The nanobody covers a patch of protein disulfide isomerase PDI3 from Hexamita inflata where a strand with hydrophobic and acidic side chains lies beside a tryptophan-bearing helix and several loops.

Target sequence: MIALVVSFSQVLDVTNNLGQEIKKNKYILVNYCDTKNKFCNILKPKYDELAVQMESSQFVIAFIDCSLNKDSCKNNEVNNYPTLNLYISGKLVEEYNFGPKEVVDIKKWLQAWDGKEL

Starting nanobody: QVQLVETGGGLVQAGGSLRLSCAASGRDSFIFIMAWFRQAPGTEREFVALIKYSGSTYYADSVKGRFVISRDNDKNMAYLQMNSLKSEDTAIYYCGAIVKFIRTPGLSESDYDYWGQGTQVTVSS

A model of the two together, with the target as the first chain:
């Protein structure tokens, strides 16, 4: 087994500007998390790898720390962590709520939306 | 406005299989979720399976492992492959569609914007 240590992530931190980044970016995936939540911590290295794999795509891979901005997460009706929401042209189009939270599965999910406009 | 037409219902013996189809037609609506619900006499319409535009699926516990939902986004079709049928599966099967984005998985009848007329499935012993 080879352990990969990644010192920098292509994940965009939107903790303080969630609404602005959702509006600005045509395709943005937002990982809503709380750093105290163990499932968020399990997801983090996979999410960092997803961002690396999606680096050349039109998808912005972002996260928000809901412990540092509880109101933004509540205003987006996020009731549990982690929550993965895909926004296209400022509109929520799908929550990833039924599949495994593995890089290959999330990537396939995002690619189903690639090039779609609403 | 969207019109939904179900086909493929019929009479089948227990242990058998059926494939239901749902054709969606109409203008200008993006279909986020297509689903199958069913209703037996004297009961409320119950959730069976759904499929999102992305291909993500969810199944009622009672059909998990026996039923497979799929969709063809280019043709606006949804399909329900029903295997290992039981007498308890006897019902009218309805195709539903959600054309507005929603924040929930679409498990409630009231979440759906359009319904088909239904197709009868009868499973004999």
């Amino acid at each position: 087994m080879i352990a990969l240590v990644v010192s920098f992530s292509q994940v965009l931190d939107v903790t303080n500007n969630l609404g602005q980044e959702i509006k600005k970016n045509k395709y943005i995936l937002v990982n809503y998390c709380d750093t105290k939540n163990k499932f968020c911590n399990i997801l983090k290295p996979k999410y960092d790898e997803l961002a690396v794999q999606m680096e050349s795509s039109q998808f912005v891979i972002a996260f928000i720390d809901c412990s540092l901005n509880k109101d933004s997460c509540k205003n987006n009706e996020v009731n549990n962590y982690p929550t993965l929401n895909l926004y296209i042209s400022g509109k929520l189009v799908e929550e990833y709520n039924f599949g495994p939270k593995e890089v290959v599965d999330i990537k396939k999910w995002l690619q189903a939306w690639d090039g779609k406009e609403l | 406005q969207v019109q939904l037409v179900e086909t493929g219902g019929g009479l089948v013996q227990a242990g058998g299989s059926l494939r239901l189809s749902c054709a969606a037609s109409g203008r200008d609506s993006f279909i986020f979720i297509m689903a199958w619900f069913r209703q037996a006499p004297g009961t409320e319409r119950e959730f069976v399976a759904l499929i999102k535009y992305s291909g993500s699926t969810y199944y009622a516990d009672s059909v998990k492992g026996r039923f497979v939902i799929s969709r063809d986004n280019d043709k606006n079709m949804a399909y329900l492959q029903m295997n290992s049928l039981k007498s308890e599966d006897t019902a009218i099967y309805y195709c539903g569609a959600i054309v507005k984005f929603i924040r929930t998985p679409g498990l409630s009848e009231s979440d759906y914007d359009y319904w088909g007329q239904g197709t009868q499935v009868t499973v004999s012993s």

All structures and binding outcomes here are computed predictions, with no measured affinities behind them. Numbering is sequential along each chain, not by an antibody scheme. Every substitution is made in the nanobody, and each candidate is built on and compared with the current lead, initially the starting design.

## Candidate 1

What does Tyr53→Asp do in CDR2, where the tyrosine rests against the target's Trp113 and Lys116?

Computed binding goes down sharply, and no reliable pose emerges. Aspartate could in principle pair with lysine, but it probably cannot replace a broad ring against tryptophan.

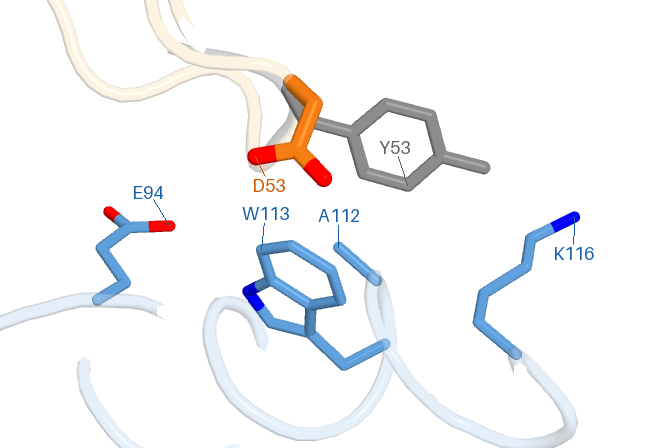
Tyr53→Asp near Trp113 and Lys116, with the old side chain gray, the new one orange and target residues blue. In every panel, a dashed line is a polar contact in that particular model; the text follows the consensus of the predictions, so the two can differ.

## Candidate 2

How does Lys52→Ile/Tyr53→Phe fare? Besides Tyr53's contacts, it involves a CDR2 lysine that touches the target's Glu94 and Phe98 and hydrogen-bonds to Asn97 and the Glu95 backbone.

It underperforms badly in silico, with no dependable placement. Branched isoleucine may fit poorly here, though this pair cannot separate the substitutions.

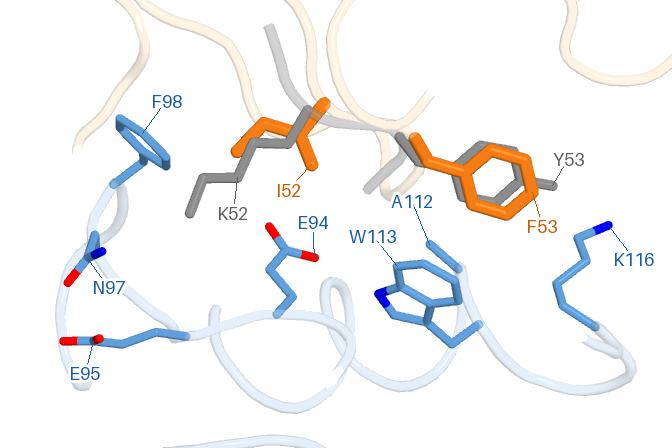
Lys52→Ile/Tyr53→Phe with target Glu94, Asn97, Phe98 and Trp113.

## Candidate 3

CDR2's Ser54 hydrogen-bonds to the target's Glu94. What follows from Ser54→Leu?

Computed binding is about unchanged. The pose shifts: Leu54 meets the target's Ala112 and Trp113, while CDR3's Phe101 reaches target Glu95 and Arg103 forms a salt bridge with it. Lys52 loses its hydrogen bonds and Glu94 contact, so gains and losses may cancel. The lead stays.

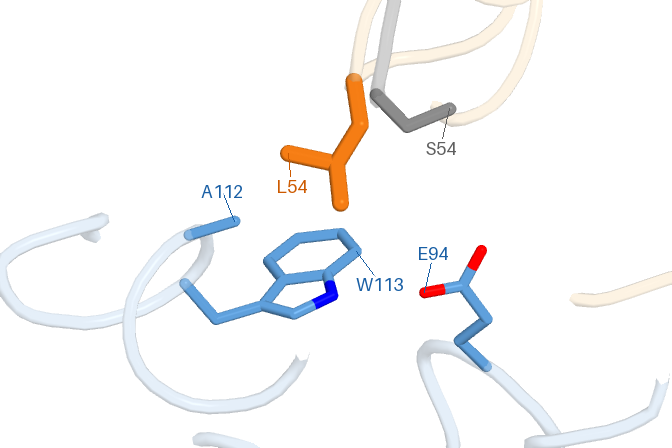
Ser54→Leu with target Glu94, Ala112 and Trp113.

## Candidate 4

And Ser54→Arg, which puts a positive charge in place of that hydrogen bond partner of target Glu94?

The predicted effect is strongly negative, and the pose is uncertain. Despite the complementary charge, arginine may be too long and polar to settle beside the helix.

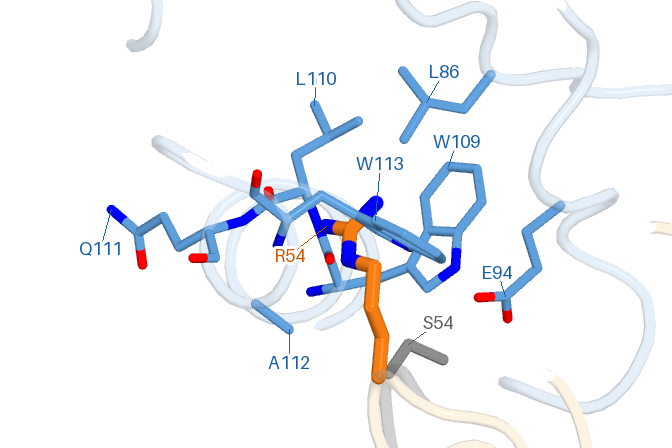
Ser54→Arg with target Glu94, Trp109, Ala112 and Trp113.

## Candidate 5

Ser56, also in CDR2, only grazes the target's Glu94 and Trp109. What happens with Ser56→Tyr?

This candidate is expected to be a stronger binder and becomes the current lead. Tyr56 lies against target Phe98, while Lys52 gives up its hydrogen bonds and close Glu94 contact. Aromatic packing apparently outweighs those polar interactions.

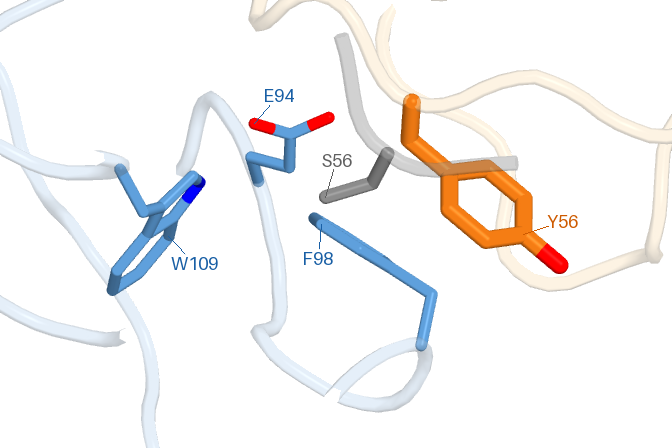
Ser56→Tyr with target Glu94, Phe98 and Trp109.

## Candidate 6

In the current lead, CDR3's Phe101 covers the target strand at Leu92, Val93 and Glu94. How does Phe101→Met compare?

Computed binding falls steeply, leaving no trustworthy pose. Methionine is hydrophobic, but its flexible chain probably cannot reproduce the ring's flat face.

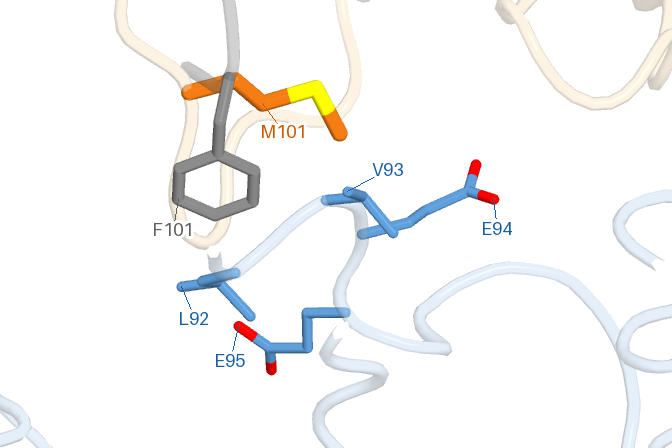
Phe101→Met beside target Leu92 through Glu95.

## Candidate 7

What comes of Tyr53→Leu, which offers the target's Trp113 and Lys116 an aliphatic neighbor instead of a ring?

A much weaker binder is expected, with no settled pose. Hydrophobicity alone seems insufficient here, which suggests that shape matters.

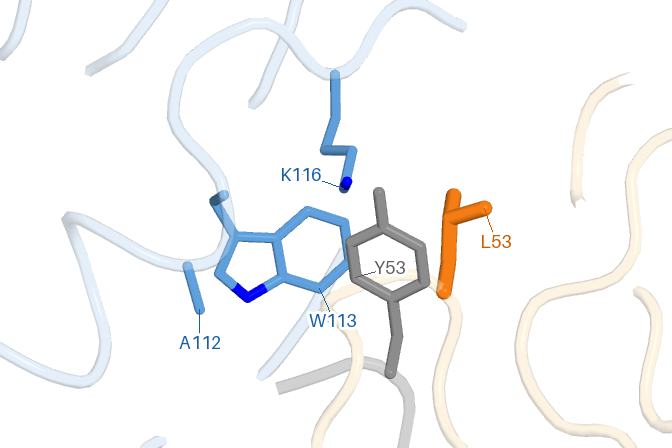
Tyr53→Leu with target Ala112, Trp113 and Lys116.

## Candidate 8

How does Phe101→Leu perform where the ring spans target Leu92 through Glu94?

In silico it underperforms by a wide margin and cannot be placed reliably. Shorter, branched leucine likely covers too little of the strand.

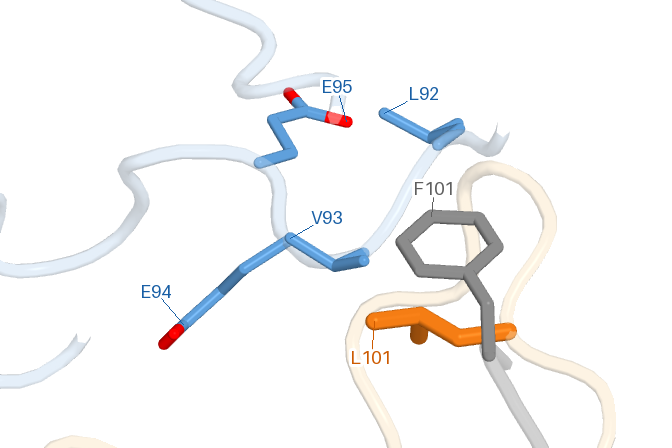
Phe101→Leu beside target Leu92 through Glu95.

## Candidate 9

What is the effect of Tyr53→Phe/Ser54→Arg, altering the residues that touch target Trp113 and Lys116 and hydrogen-bond to Glu94?

Computed binding drops far below the current lead's, without a credible pose. Arg54 is the likelier cause, since it had a similar effect alone in the starting design.

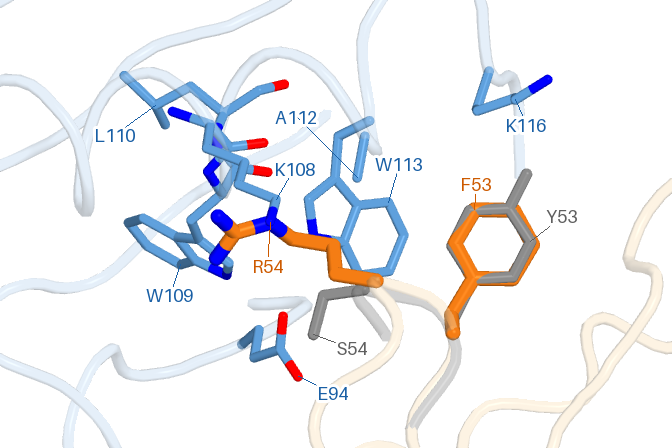
Tyr53→Phe/Ser54→Arg with target Glu94, Trp109, Trp113 and Lys116.

## Candidate 10

Tyr53 contacts the target's Trp113 and Lys116, and Tyr56 its Phe98. What does removing both hydroxyls with Tyr53→Phe/Tyr56→Phe do?

The predicted effect is neutral, and the lead is unchanged. Both phenylalanines keep the same partners, suggesting that the rings do the work.

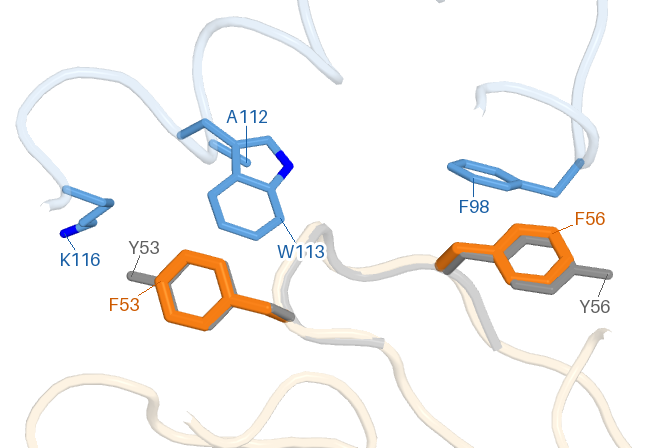
Tyr53→Phe/Tyr56→Phe with target Phe98, Trp113 and Lys116.

## Candidate 11

What about Phe101→Trp, which enlarges the ring lying on target Leu92, Val93 and Glu94?

The predicted effect is heavily negative, and no convincing pose is found. Together with methionine and leucine, this points to a site closely matched to phenylalanine's size and shape.

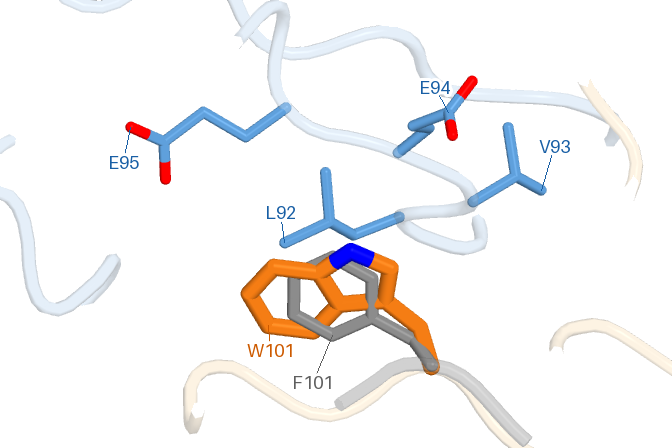
Phe101→Trp beside target Leu92 through Glu95.

## Candidate 12

Lys52 now only brushes the target's Glu94, Asn97 and Phe98, while Tyr53 still meets Trp113 and Lys116. How does Lys52→Gly/Tyr53→Phe fare?

It outperforms in silico, and both substitutions join Tyr56 in the current lead. Gly52 makes no lasting contact, Phe53 keeps the tyrosine's partners, and Tyr56 additionally reaches target Glu94. Removing the lysine may give Tyr56 room, although neither substitution is tested alone.

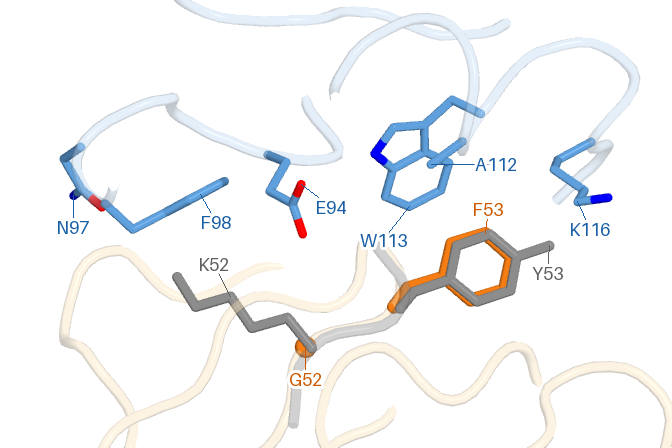
Lys52→Gly/Tyr53→Phe with target Glu94, Phe98, Trp113 and Lys116.

## Candidate 13

With Tyr56 against both Glu94 and Phe98 of the target, what does Tyr56→Asn do?

Computed binding goes down greatly. Asn56 still touches Phe98 but loses Glu94, and its small polar amide probably buries much less surface than a ring.

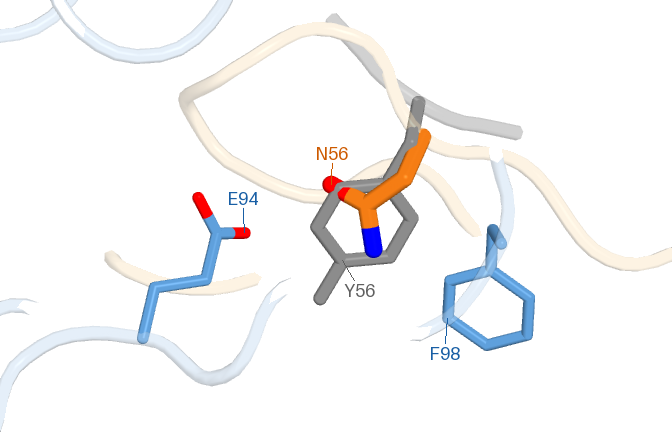
Tyr56→Asn with target Glu94 and Phe98.

## Candidate 14

CDR2's Tyr58 now makes just glancing contact with target Asn97. What results from Tyr58→Leu?

The candidate is expected to be a weaker binder. Leu58 has no persistent target contact, but so small a change in contacts does not readily explain the decline.

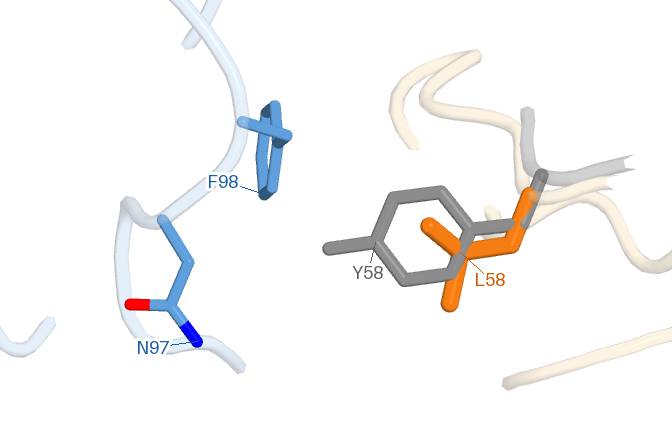
Tyr58→Leu with target Asn97 and Phe98.

## Candidate 15

How does Phe53→Val/Tyr56→Ile compare, replacing the rings that touch target Trp113 and Lys116, and Glu94 and Phe98, respectively?

It underperforms in silico. Val53 retains only Trp113 and Ile56 only Phe98, while CDR1's Phe30 picks up target Lys116. The smaller side chains seem to preserve part of the packing, but their separate costs are unknown.

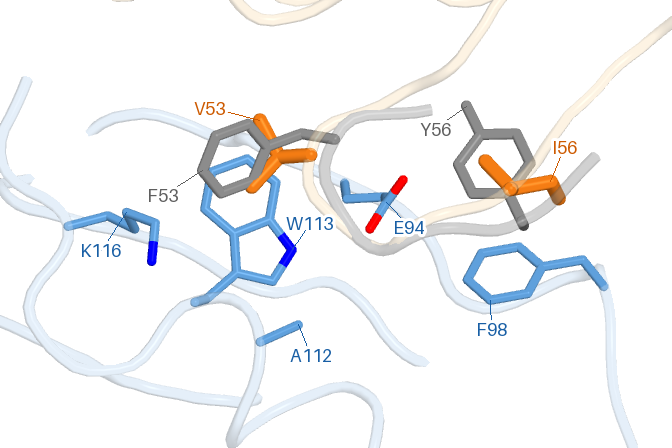
Phe53→Val/Tyr56→Ile with target Glu94, Phe98, Trp113 and Lys116.

## Candidate 16

What happens with Tyr56→Asn/Phe101→Val, at the residues covering target Glu94 and Phe98 and the Leu92 to Glu94 stretch?

A far weaker binder is predicted, with no reliable pose. Asn56 alone already carries a large penalty, so valine's share cannot be judged.

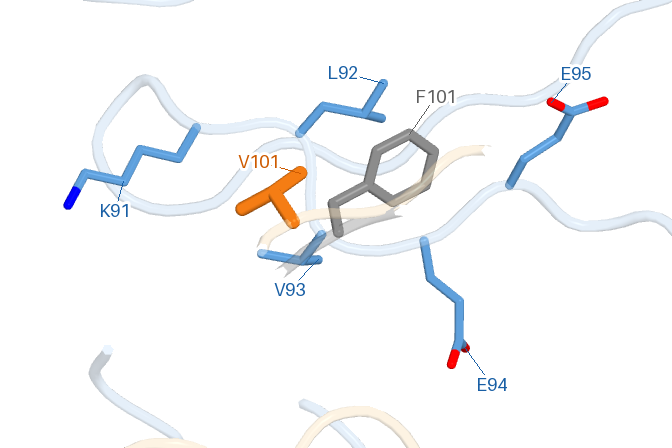
The Phe101→Val substitution beside target Lys91 through Glu95.

## Candidate 17

Ser54 hydrogen-bonds to target Glu94, and Tyr56 touches Glu94 and Phe98. What is the effect of Ser54→Gly/Tyr56→Ser?

The predicted effect is strongly negative. Gly54 bonds to Glu94 through its backbone, but Ser56 merely skims the target's Tyr96, Gly99 and Trp109. The nanobody's Leu50, Tyr58 and Pro105 contact Phe98 instead, apparently without compensating. Losing the ring is a plausible cause, though glycine may contribute.

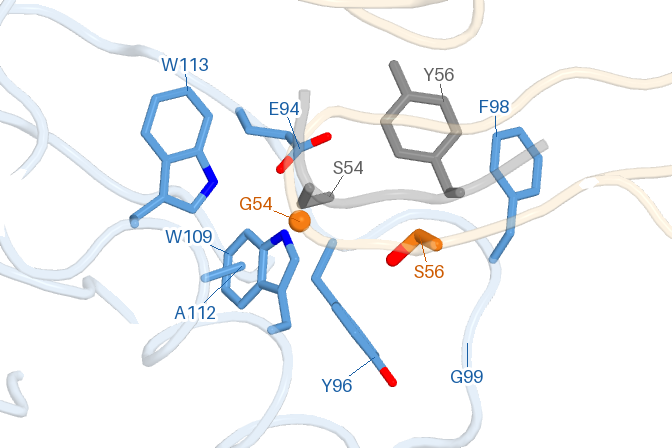
Ser54→Gly/Tyr56→Ser with target Glu94, Tyr96, Phe98 and Trp109.

## The resulting design

The best design overall is candidate 12, carrying Lys52→Gly/Tyr53→Phe/Ser56→Tyr. Its computed binding is far better than the starting nanobody's, and its predicted interface is moderately confident.

Final nanobody: QVQLVETGGGLVQAGGSLRLSCAASGRDSFIFIMAWFRQAPGTEREFVALIGFSGYTYYADSVKGRFVISRDNDKNMAYLQMNSLKSEDTAIYYCGAIVKFIRTPGLSESDYDYWGQGTQVTVSS

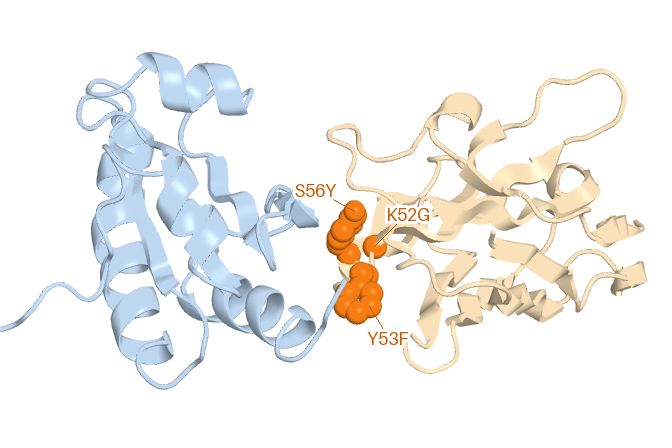
The final complex, with the target pale blue, the nanobody pale orange and the substituted side chains as orange spheres.

## What this target wants

The predictions favor aromatic rings at three nanobody positions: phenylalanine or tyrosine at 53 against target Trp113 and Lys116, tyrosine (or probably phenylalanine) at 56 against Glu94 and Phe98, and specifically phenylalanine at 101 on Leu92 through Glu94.

Around these, they favor glycine at 52, seen alongside Phe53 and Tyr56, and keeping Tyr58. Ser54 hydrogen-bonds to target Glu94, though leucine is tolerated there in the starting design. The nanobody's Phe30 and Phe32 add packing around target Trp113, Leu118 and Val93, while its Arg103 forms a salt bridge with Glu77 and a hydrogen bond to the Asn76 backbone. These three positions are never varied, so their importance is untested.

The predictions argue against aspartate or leucine at 53, arginine at 54, small polar residues at 56, and methionine, leucine or tryptophan at 101. Charges placed to complement nearby target residues bring no computed gain here, and well-fitted rings appear to matter more.